# A nanobody against Salinisphaera FliT

The target is the flagellar protein FliT from Salinisphaera: MGHDGDILDRYEMIRDYSRMMQHYARAGDWDRLLELQAAYVGAMEALADAEHKVTLSAGANDRKIDLIGEIRIAEAEVRECLDRRMSELSRDMADSRQRWNAARAYETQGRA

The starting binder is a 112-residue nanobody: EVQLVESGGGLVQAGGSLRLSCVASGIFSSLKIMAWYRQPPGNERDWVATIAYNLPLYADSVKGRFTVSRDNAKNTLYLQMNSLEPEDTATYYCWDLRRDIWGQGTLVTVSS

Structure prediction before any mutation:
């Protein structure tokens, strides 16, 4: 397999993890997303350590670029899912606060 | 073409054990991230366990009772199910992340 293959295998593993994170984010399984994130970070750190020791061939570098592209697409969807989730929670909290404020305003107005 | 075939399901008494197998046919270079799901009667498909390279992950409801493993020489994913409970009754499916393919399922019925 050689040094090129080892580096590419690590990129493929990170790509696979990013796609699994994408799966959990789509399903709203935030606990599983968090658990996998630790493995993802560990894989990224191990890649950084291994990669600084190796110069890839032109062909392997092209494959690396493709894998990075796949990773970024998956990460973008995970972020989109998280942003959508946070927006929904913020609206629910704002709606609850609005109803609370309206109730309190009516109460104080009725007292006056 | 790659196909996944589950087997090992059946009728078992509560407290019993079963071992499910999922055999992948075809040329494989991608049995890296695989998962078990289950669909209880009349319900949606729920995640059970994932094996991601050497990292197993489990749903809370099965932790300590189920073990996911892989034999790459046989292209087989396993799910060892111990201390089975009636709520474990479901059709169990295996899933391959890279190809986004599912097996046909194997039925597990746990009687009290």
């Amino acid at each position: 397999m050689g040094h090129d293959g080892d580096i590419l295998d690590r990129y493929e593993m990170i790509r696979d993890y990013s796609r699994m994170m994408q799966h959990y984010a789509r399903a709203g399984d935030w606990d599983r997303l968090l658990e996998l994130q630790a493995a993802y970070v560990g894989a990224m750190e191990a890649l950084a350590d291994a990669e600084h020791k190796v110069t890839l061939s032109a062909g392997a570098n092209d494959r690396k670029i493709d894998l990075i592209g796949e990773i970024r697409i998956a990460e973008a969807e995970v972020r989109e899912c998280l942003d959508r989730r946070m927006s929904e929670l913020s609206r629910d909290m704002a709606d609850s606060r609005q109803r609370w404020n309206a109730a309190r305003a009516y109460e104080t107005q009725g007292r006056a | 073409e790659v196909q996944l075939v589950e087997s090992g399901g059946g009728l078992v008494q509560a407290g019993g054990s079963l071992r499910l197998s999922c055999v992948a046919s075809g040329i494989f270079s991608s049995l890296k991230i695989m998962a078990w799901y289950r669909q209880p009667p009349g319900n949606e498909r729920d995640w059970v366990a994932t094996i991601a390279y050497n990292l197993p992950l489990y749903a809370d409801s099965v932790k300590g009772r189920f073990t996911v493993s892989r034999d790459n020489a046989k292209n087989t994913l396993y799910l060892q199910m111990n201390s089975l409970e009636p709520e474990d009754t479901a059709t169990y499916y295996c899933w391959d992340l890279r190809r986004d393919i599912w097996g046909q399922g194997t039925l597990v019925t746990v009687s009290s």

The site is mostly helical, mixing hydrophobic and aromatic target residues (Met13, Tyr17, Met20, Tyr24, Leu36) with charged ones (Asp16, Arg19, Arg32, Glu35). Every structure and outcome here is a computed prediction, not a laboratory measurement.

Each variant is made from, and compared with, the best design so far, called the reference. Nanobody numbering is sequential and follows no antibody scheme.

## The CDR1 and CDR2 loops

How does tyrosine in place of Leu55, which grazes target Leu36 and Ala39 from CDR2, alter recognition? Predicted recognition worsens, and no reliable pose emerges. The larger, more polar side chain may fit poorly here.

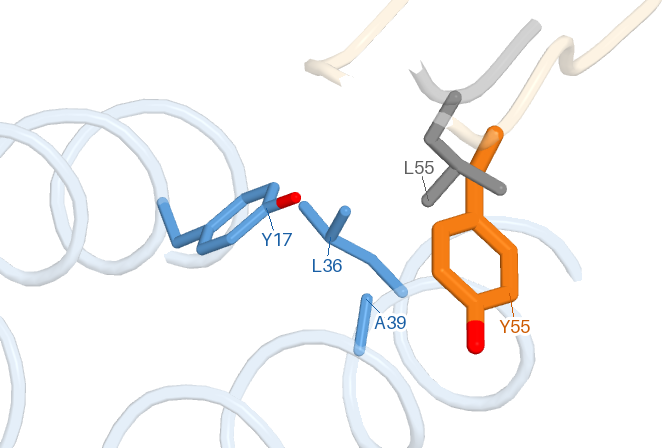
Tyrosine (orange) in place of Leu55 (gray), with target Tyr17, Leu36 and Ala39 in blue. Only one of the repeated predictions is pictured each time, with dashes for its possible hydrogen bonds; the text counts only contacts that most of the models share.

Would I regret ordering glycine in place of Phe28, a CDR1 residue with no lasting target contact? No, predicted binding improves, and this becomes the reference. Glycine makes no steady contact either, so contacts do not explain the gain.

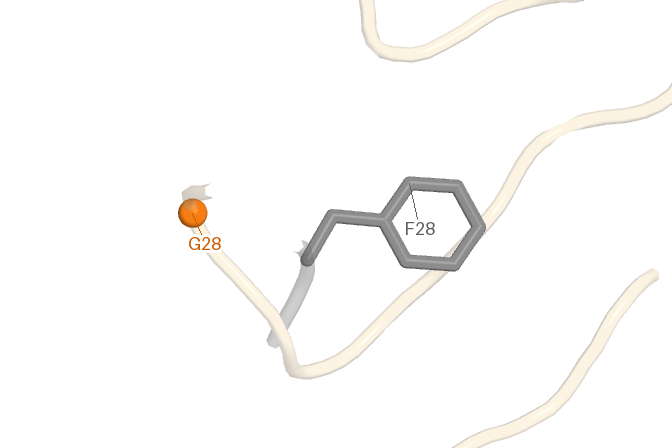
Glycine in place of Phe28, with no target residue near enough to draw.

Is binding worse or better with phenylalanine in place of Leu55, which still only brushes target Leu36 and Ala39? Far worse in the prediction, with no dependable pose. Both aromatic replacements fare badly, which suggests that the ring is more of a problem than tyrosine's hydroxyl.

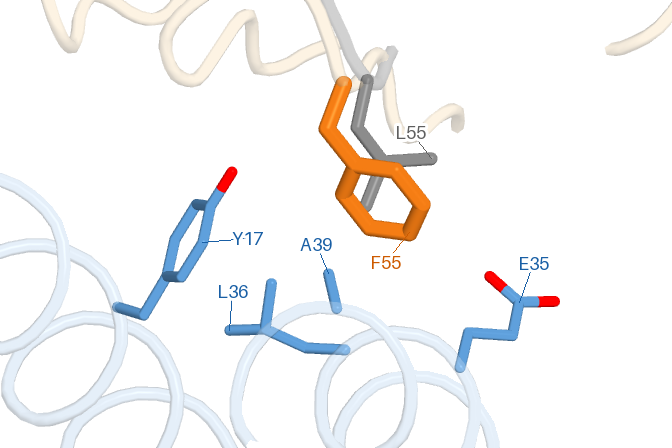
Phenylalanine in place of Leu55, beside target Tyr17, Glu35, Leu36 and Ala39.

What happens to recognition with isoleucine in place of Ala52, a CDR2 residue that just reaches target Tyr17? It is predicted to improve, and the mutation is carried forward. Ile52 rests against target Tyr17, Met20 and Leu36, probably filling hydrophobic space that alanine leaves open. That seems to outweigh losses elsewhere: binder Trp47 and Thr50 release target Tyr24, and binder Trp95 leaves target His23.

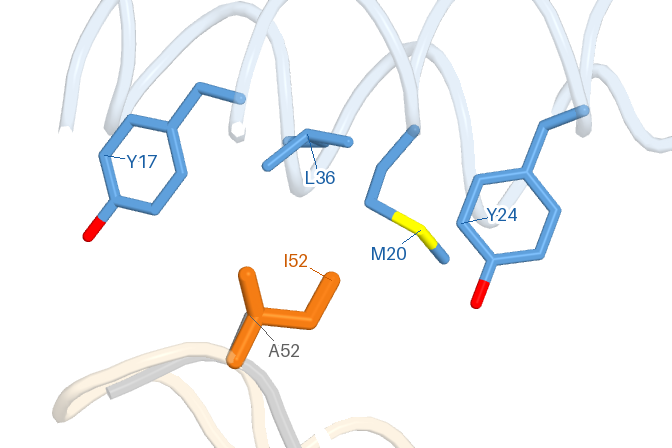
Isoleucine in place of Ala52, among target Tyr17, Met20, Tyr24 and Leu36.

Is alanine in place of Ser29, which has no regular target partner in CDR1, an order I'd regret? Not really; predicted binding is about the same, and the reference stands. Alanine also stays out of the interface.

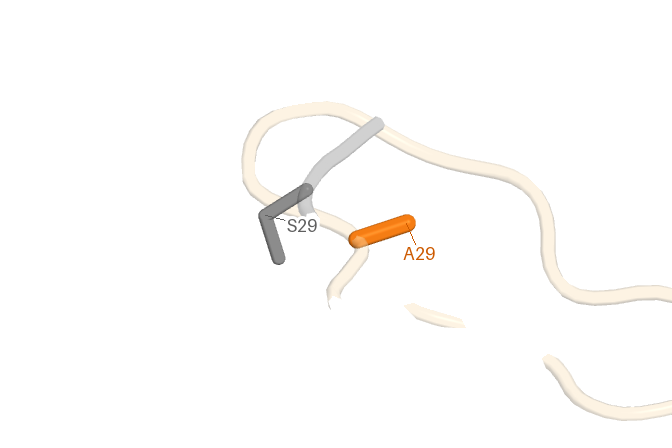
Alanine in place of Ser29, with no target residue within drawing range.

## The flanks of the interface

Does binding get worse or better with histidine in place of Pro56 and asparagine in place of Arg98? The proline skims target Glu35, while the CDR3 arginine lies near the like charge of target Arg15. Predicted binding gets worse. Neither new residue holds a contact, and their effects cannot be separated.

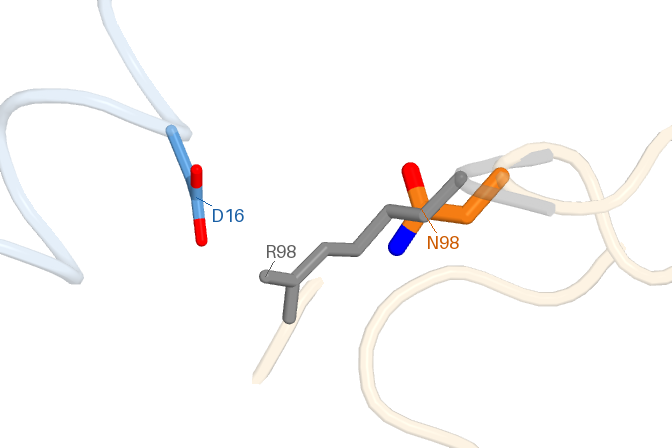
Asparagine in place of Arg98, with target Asp16.

How is recognition affected by asparagine in place of Leu55, which now packs against target Leu36 and Ala39? Modelled recognition worsens greatly. The pose shifts and Asn55 merely brushes target Tyr17, while binder Ile52, Tyr53 and Leu57 lose target Leu36, Tyr17 and Tyr24, respectively. A polar amide is probably a poor match for this greasy surface.

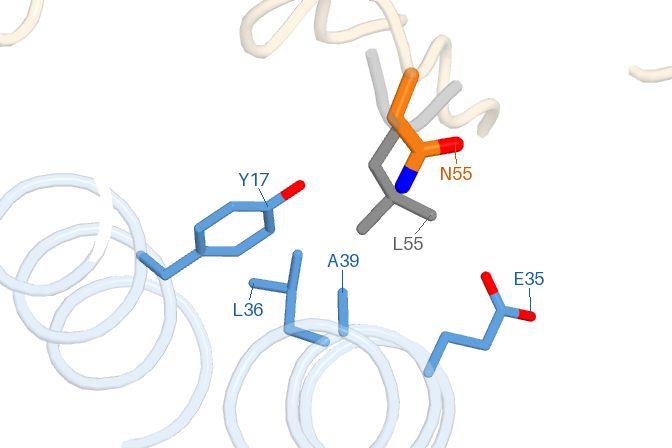
Asparagine in place of Leu55, near target Tyr17, Glu35, Leu36 and Ala39.

Would I be sorry to order valine in place of Tyr53? This CDR2 tyrosine lies against target Met13, Asp16 and Tyr17 and hydrogen-bonds to the aspartate. Probably so: predicted binding is far worse, with no trustworthy pose. Valine has neither the reach nor the hydrogen-bond donor, and either loss could matter.

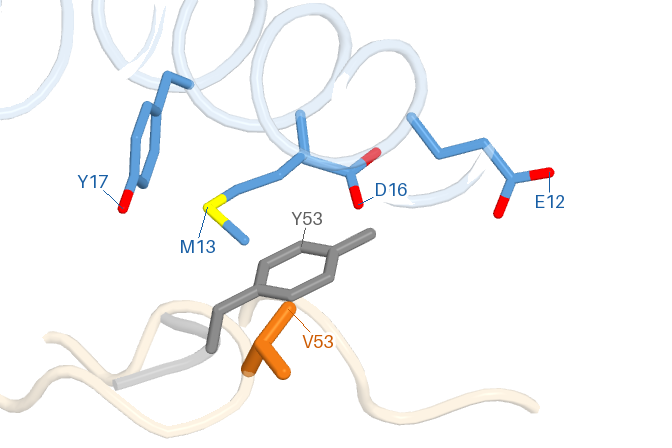
Valine in place of Tyr53, with target Glu12, Met13, Asp16 and Tyr17.

How do threonine in place of Leu31 and valine in place of Ile33 alter recognition? Of these CDR1 residues, only the isoleucine steadily touches the target, at Asp16 and Met20. Predicted recognition improves, and both mutations join the reference. Thr31 makes no lasting contact, and Val33 keeps only target Asp16. Binder Trp47 regains its packing against target Tyr24, and binder Thr50 hydrogen-bonds to that tyrosine and meets target Met20, though binder Tyr53 loses target Tyr17. The smaller valine may let the surfaces settle differently, but neither mutation can take the credit alone.

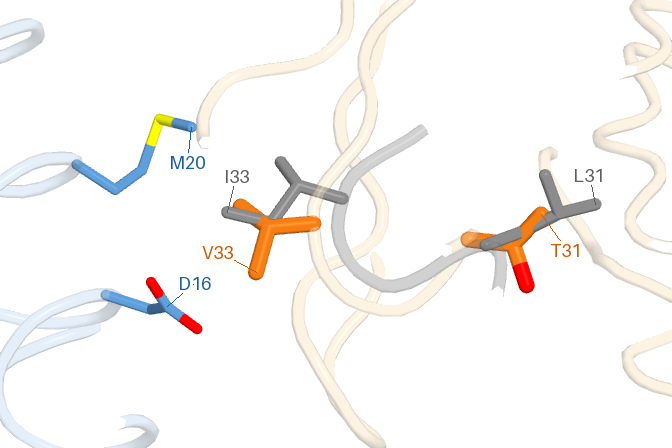
Valine in place of Ile33 and threonine in place of Leu31, with target Asp16 and Met20.

Is binding worse or better with methionine in place of Leu97 and serine in place of Arg98? In CDR3, the leucine sits against target Arg19, Met20 and His23, with a backbone hydrogen bond to Arg19. The binder's arginine, still near target Arg15, now packs against target Asp16 and forms a salt bridge with it. Binding is predicted to be worse. Met97 touches target Asp16, Arg19 and Met20 without the hydrogen bond, and Ser98 has no steady partner. The lost salt bridge is a plausible cause, though either mutation may contribute.

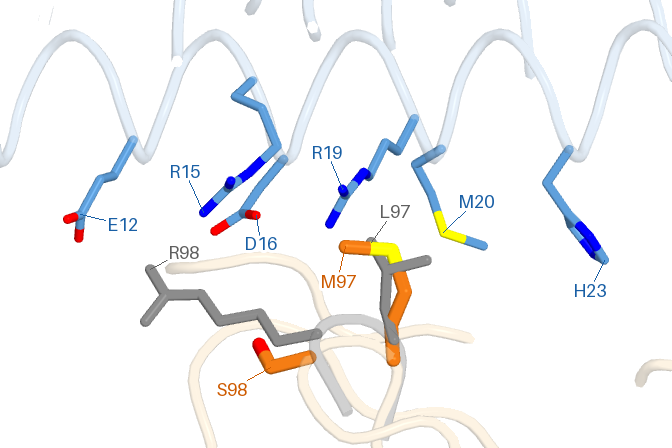
Methionine in place of Leu97 and serine in place of Arg98, with target Arg15, Asp16, Arg19, Met20 and His23.

## The patch around target Leu36

Would I regret phenylalanine in place of Leu57, which nestles against target Tyr24, Arg32, Glu35 and Leu36? Probably; computed binding is far worse. Phe57 keeps only target Glu35 and Leu36, while binder Thr50 loses target Met20 and binder Leu55 loses target Leu36. The flat ring seems to fit poorly and disturb its neighbours.

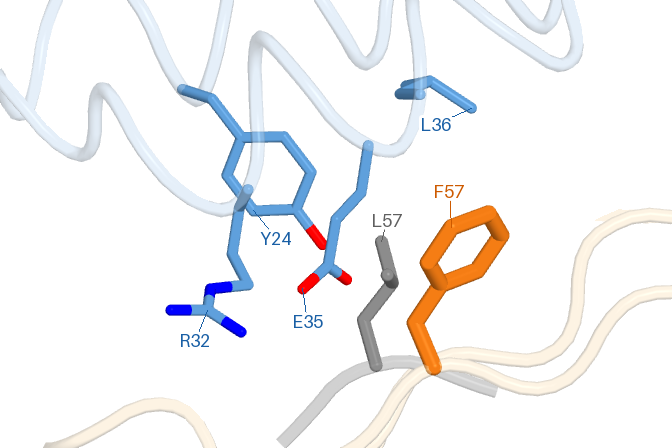
Phenylalanine in place of Leu57, among target Tyr24, Arg32, Glu35 and Leu36.

Does asparagine in place of Ile52, which contacts target Tyr17, Met20 and Leu36, make binding worse or better? Much worse, as predicted, and no convincing pose appears. Burying an amide among these side chains probably costs more than leaving the space partly empty, as alanine does.

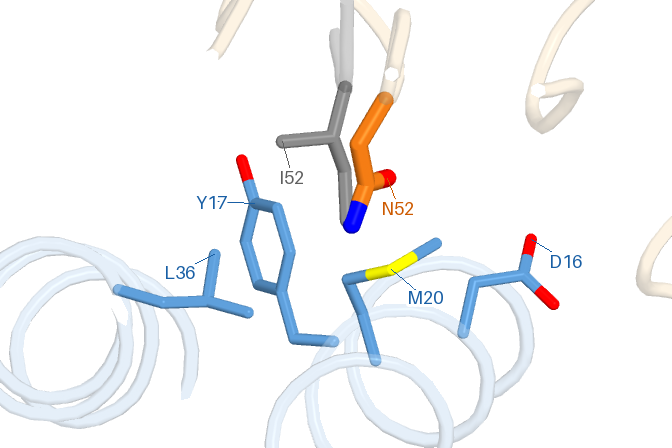
Asparagine in place of Ile52, with target Asp16, Tyr17, Met20 and Leu36.

## CDR1 and the surroundings of target Asp16

How does recognition respond to arginine in place of Val33 and methionine in place of Tyr53? Both original residues touch target Asp16; the tyrosine also hydrogen-bonds to it and meets target Met13. Predicted recognition worsens sharply, leaving no reliable pose. Crowding by arginine or loss of the tyrosine could each be responsible.

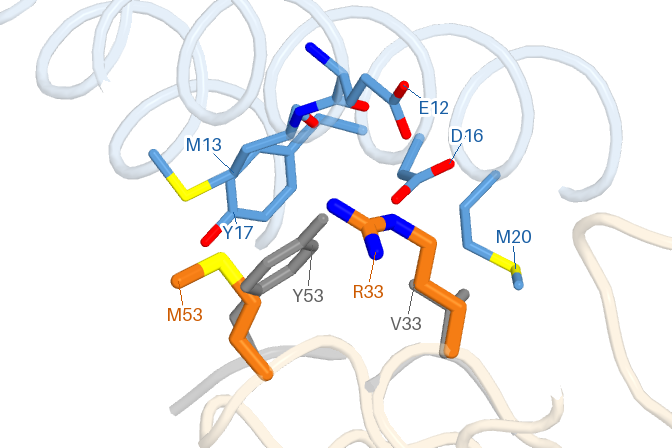
Arginine in place of Val33 and methionine in place of Tyr53, laid onto the earlier design's pose beside target Met13, Asp16, Tyr17 and Met20.

Would I regret ordering arginine in place of Val33 with threonine in place of Arg98? Both existing residues lean on target Asp16, and Arg98 salt-bridges to it while lying near target Arg15. Probably; binding is expected to be far worse, and the pose is uncertain. An arginine at binder position 33 apparently cannot stand in for the one at 98, although the blame cannot be divided.

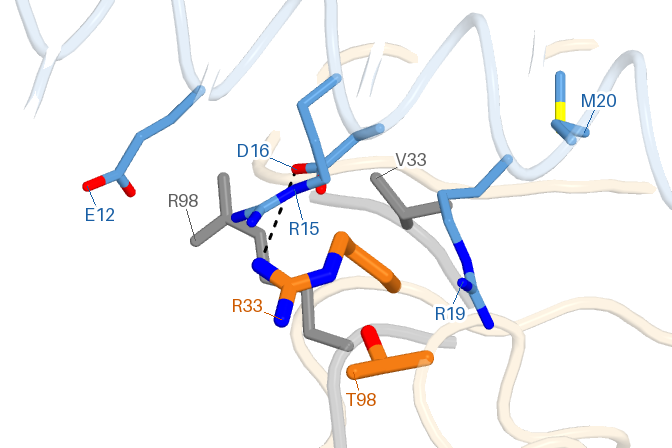
Threonine in place of Arg98 and arginine in place of Val33, with target Glu12, Arg15, Asp16, Arg19 and Met20.

Is binding worse or better with asparagine in place of Ser30, a CDR1 residue without a steady target contact? Neither; predicted binding is about the same, so serine stays. Asn30 finds no partner either. Binder Val33 gains target Met20 as binder Thr50 loses it, and binder Leu55 slips off target Leu36.

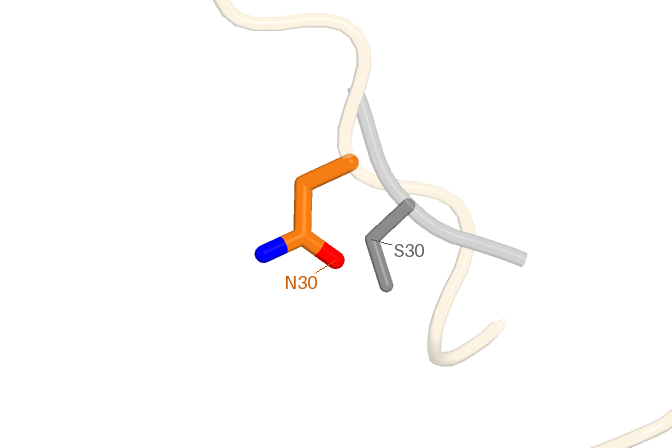
Asparagine in place of Ser30, with no target residue close enough to show.

What does phenylalanine in place of Tyr53, which touches target Met13 and Asp16 and hydrogen-bonds to the latter, do to recognition? Modelled recognition is far worse, with no credible pose. Only the hydroxyl is removed, which points to its bond with the aspartate as an important anchor.

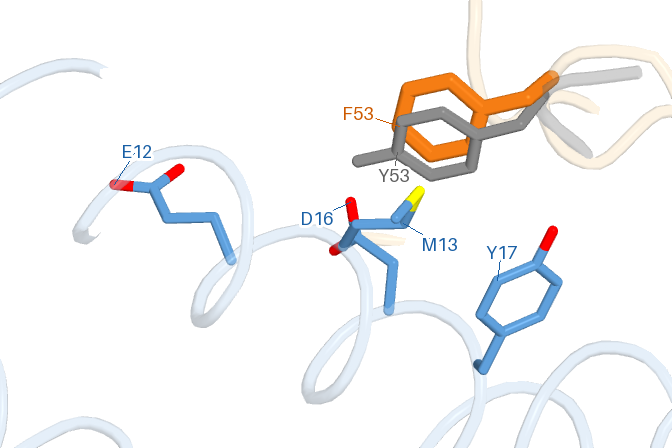
Phenylalanine in place of Tyr53, laid onto the earlier design's pose with target Glu12, Met13, Asp16 and Tyr17.

Is methionine alone in place of Tyr53, the partner of target Met13 and Asp16, something I'd regret? Probably; predicted binding falls steeply, and no pose can be trusted. Methionine offers hydrophobic length but no donor for the aspartate, a likely reason. This mutation could by itself account for the earlier result with binder Arg33.

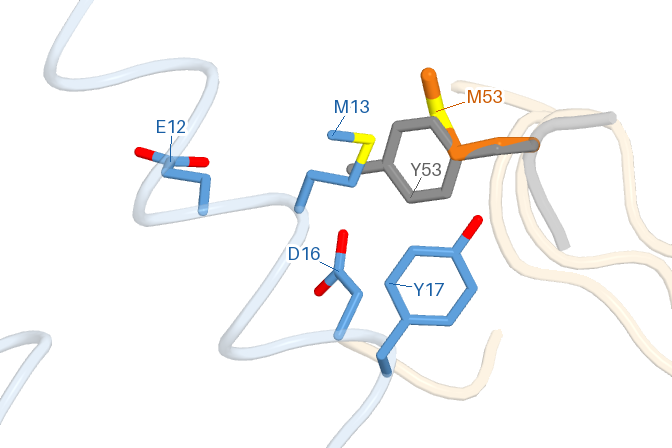
Methionine in place of Tyr53, overlaid on the earlier design's pose near target Glu12, Met13, Asp16 and Tyr17.

## CDR2 and target Tyr24

Is binding worse or better with threonine in place of Leu57 and asparagine in place of Tyr58? The leucine contacts target Tyr24, Arg32, Glu35 and Leu36, while its neighbour grazes target Arg32. Predicted binding is far worse. Neither replacement keeps a steady contact, binder Trp47 and Thr50 lose target Tyr24, and Thr50 also loses target Met20, though binder Arg98 gains a backbone hydrogen bond to target Arg19. Lost leucine packing may be responsible, but the two mutations are not tested apart.

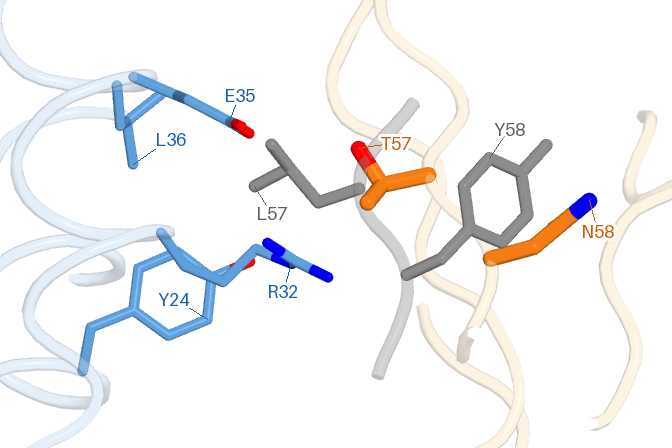
Threonine in place of Leu57 and asparagine in place of Tyr58, with target Tyr24, Arg32, Glu35 and Leu36.

How do tryptophan in place of Tyr53 and histidine in place of Leu57 alter recognition? The tyrosine holds target Met13 and Asp16, and the leucine spans target Tyr24, Arg32, Glu35 and Leu36. Predicted recognition worsens. Trp53 keeps the tyrosine's contacts, including the hydrogen bond, and adds target Asp9 and Glu12. His57 hydrogen-bonds to target Tyr24 but packs only against target Leu36. Binder Trp47 and Thr50 lose target Tyr24, binder Leu55 loses target Leu36, and binder Arg98 gains a backbone hydrogen bond to target Arg19. Tryptophan's donor may limit the damage, but neither mutation is isolated.

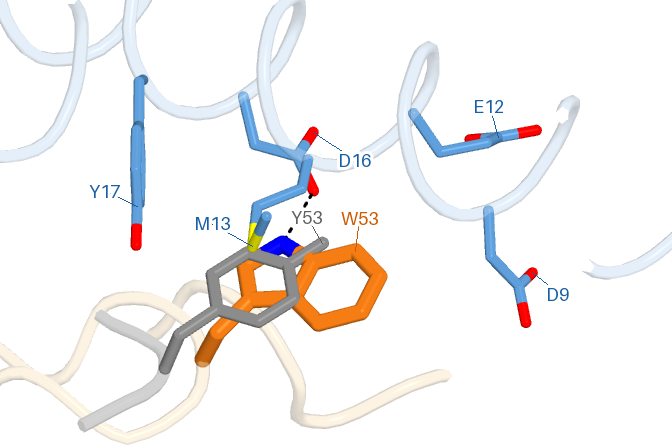
Tryptophan in place of Tyr53, with target Asp9, Glu12, Met13, Asp16 and Tyr17.

## The whole interface

The best design carries Gly28, Thr31, Val33 and Ile52: EVQLVESGGGLVQAGGSLRLSCVASGIGSSTKVMAWYRQPPGNERDWVATIIYNLPLYADSVKGRFTVSRDNAKNTLYLQMNSLEPEDTATYYCWDLRRDIWGQGTLVTVSS

Its predicted binding is far better than that of the starting design, with moderate confidence in the modelled interface.

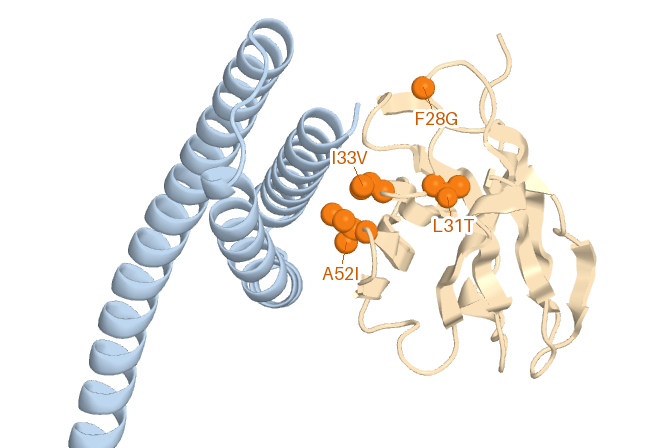
The final complex, with the target pale blue, the binder pale orange and the side chains that differ from the start as orange spheres.

What does FliT want from a binder? The predictions favor aliphatic CDR2 side chains over the patch around target Leu36: isoleucine at binder position 52 and leucines at 55 and 57. They also favor tyrosine at 53, hydrogen-bonded to target Asp16. In support, binder Trp47 and Thr50 hold target Tyr24, binder Trp95 and Leu97 cover target Met20 and His23, and binder Arg98 and Asp60 form salt bridges with target Asp16 and Arg32, respectively. In CDR1, they favor Gly28, for no evident structural reason, and Thr31 with Val33 as a pair.

On the binder, the predictions argue against aromatic rings at 55 or 57, asparagine at 52 or 55, and side chains without a hydrogen-bond donor at 53. Arginine at 33, polar residues at 57 and removal of Arg98 also look unfavorable, though each is seen only alongside another mutation.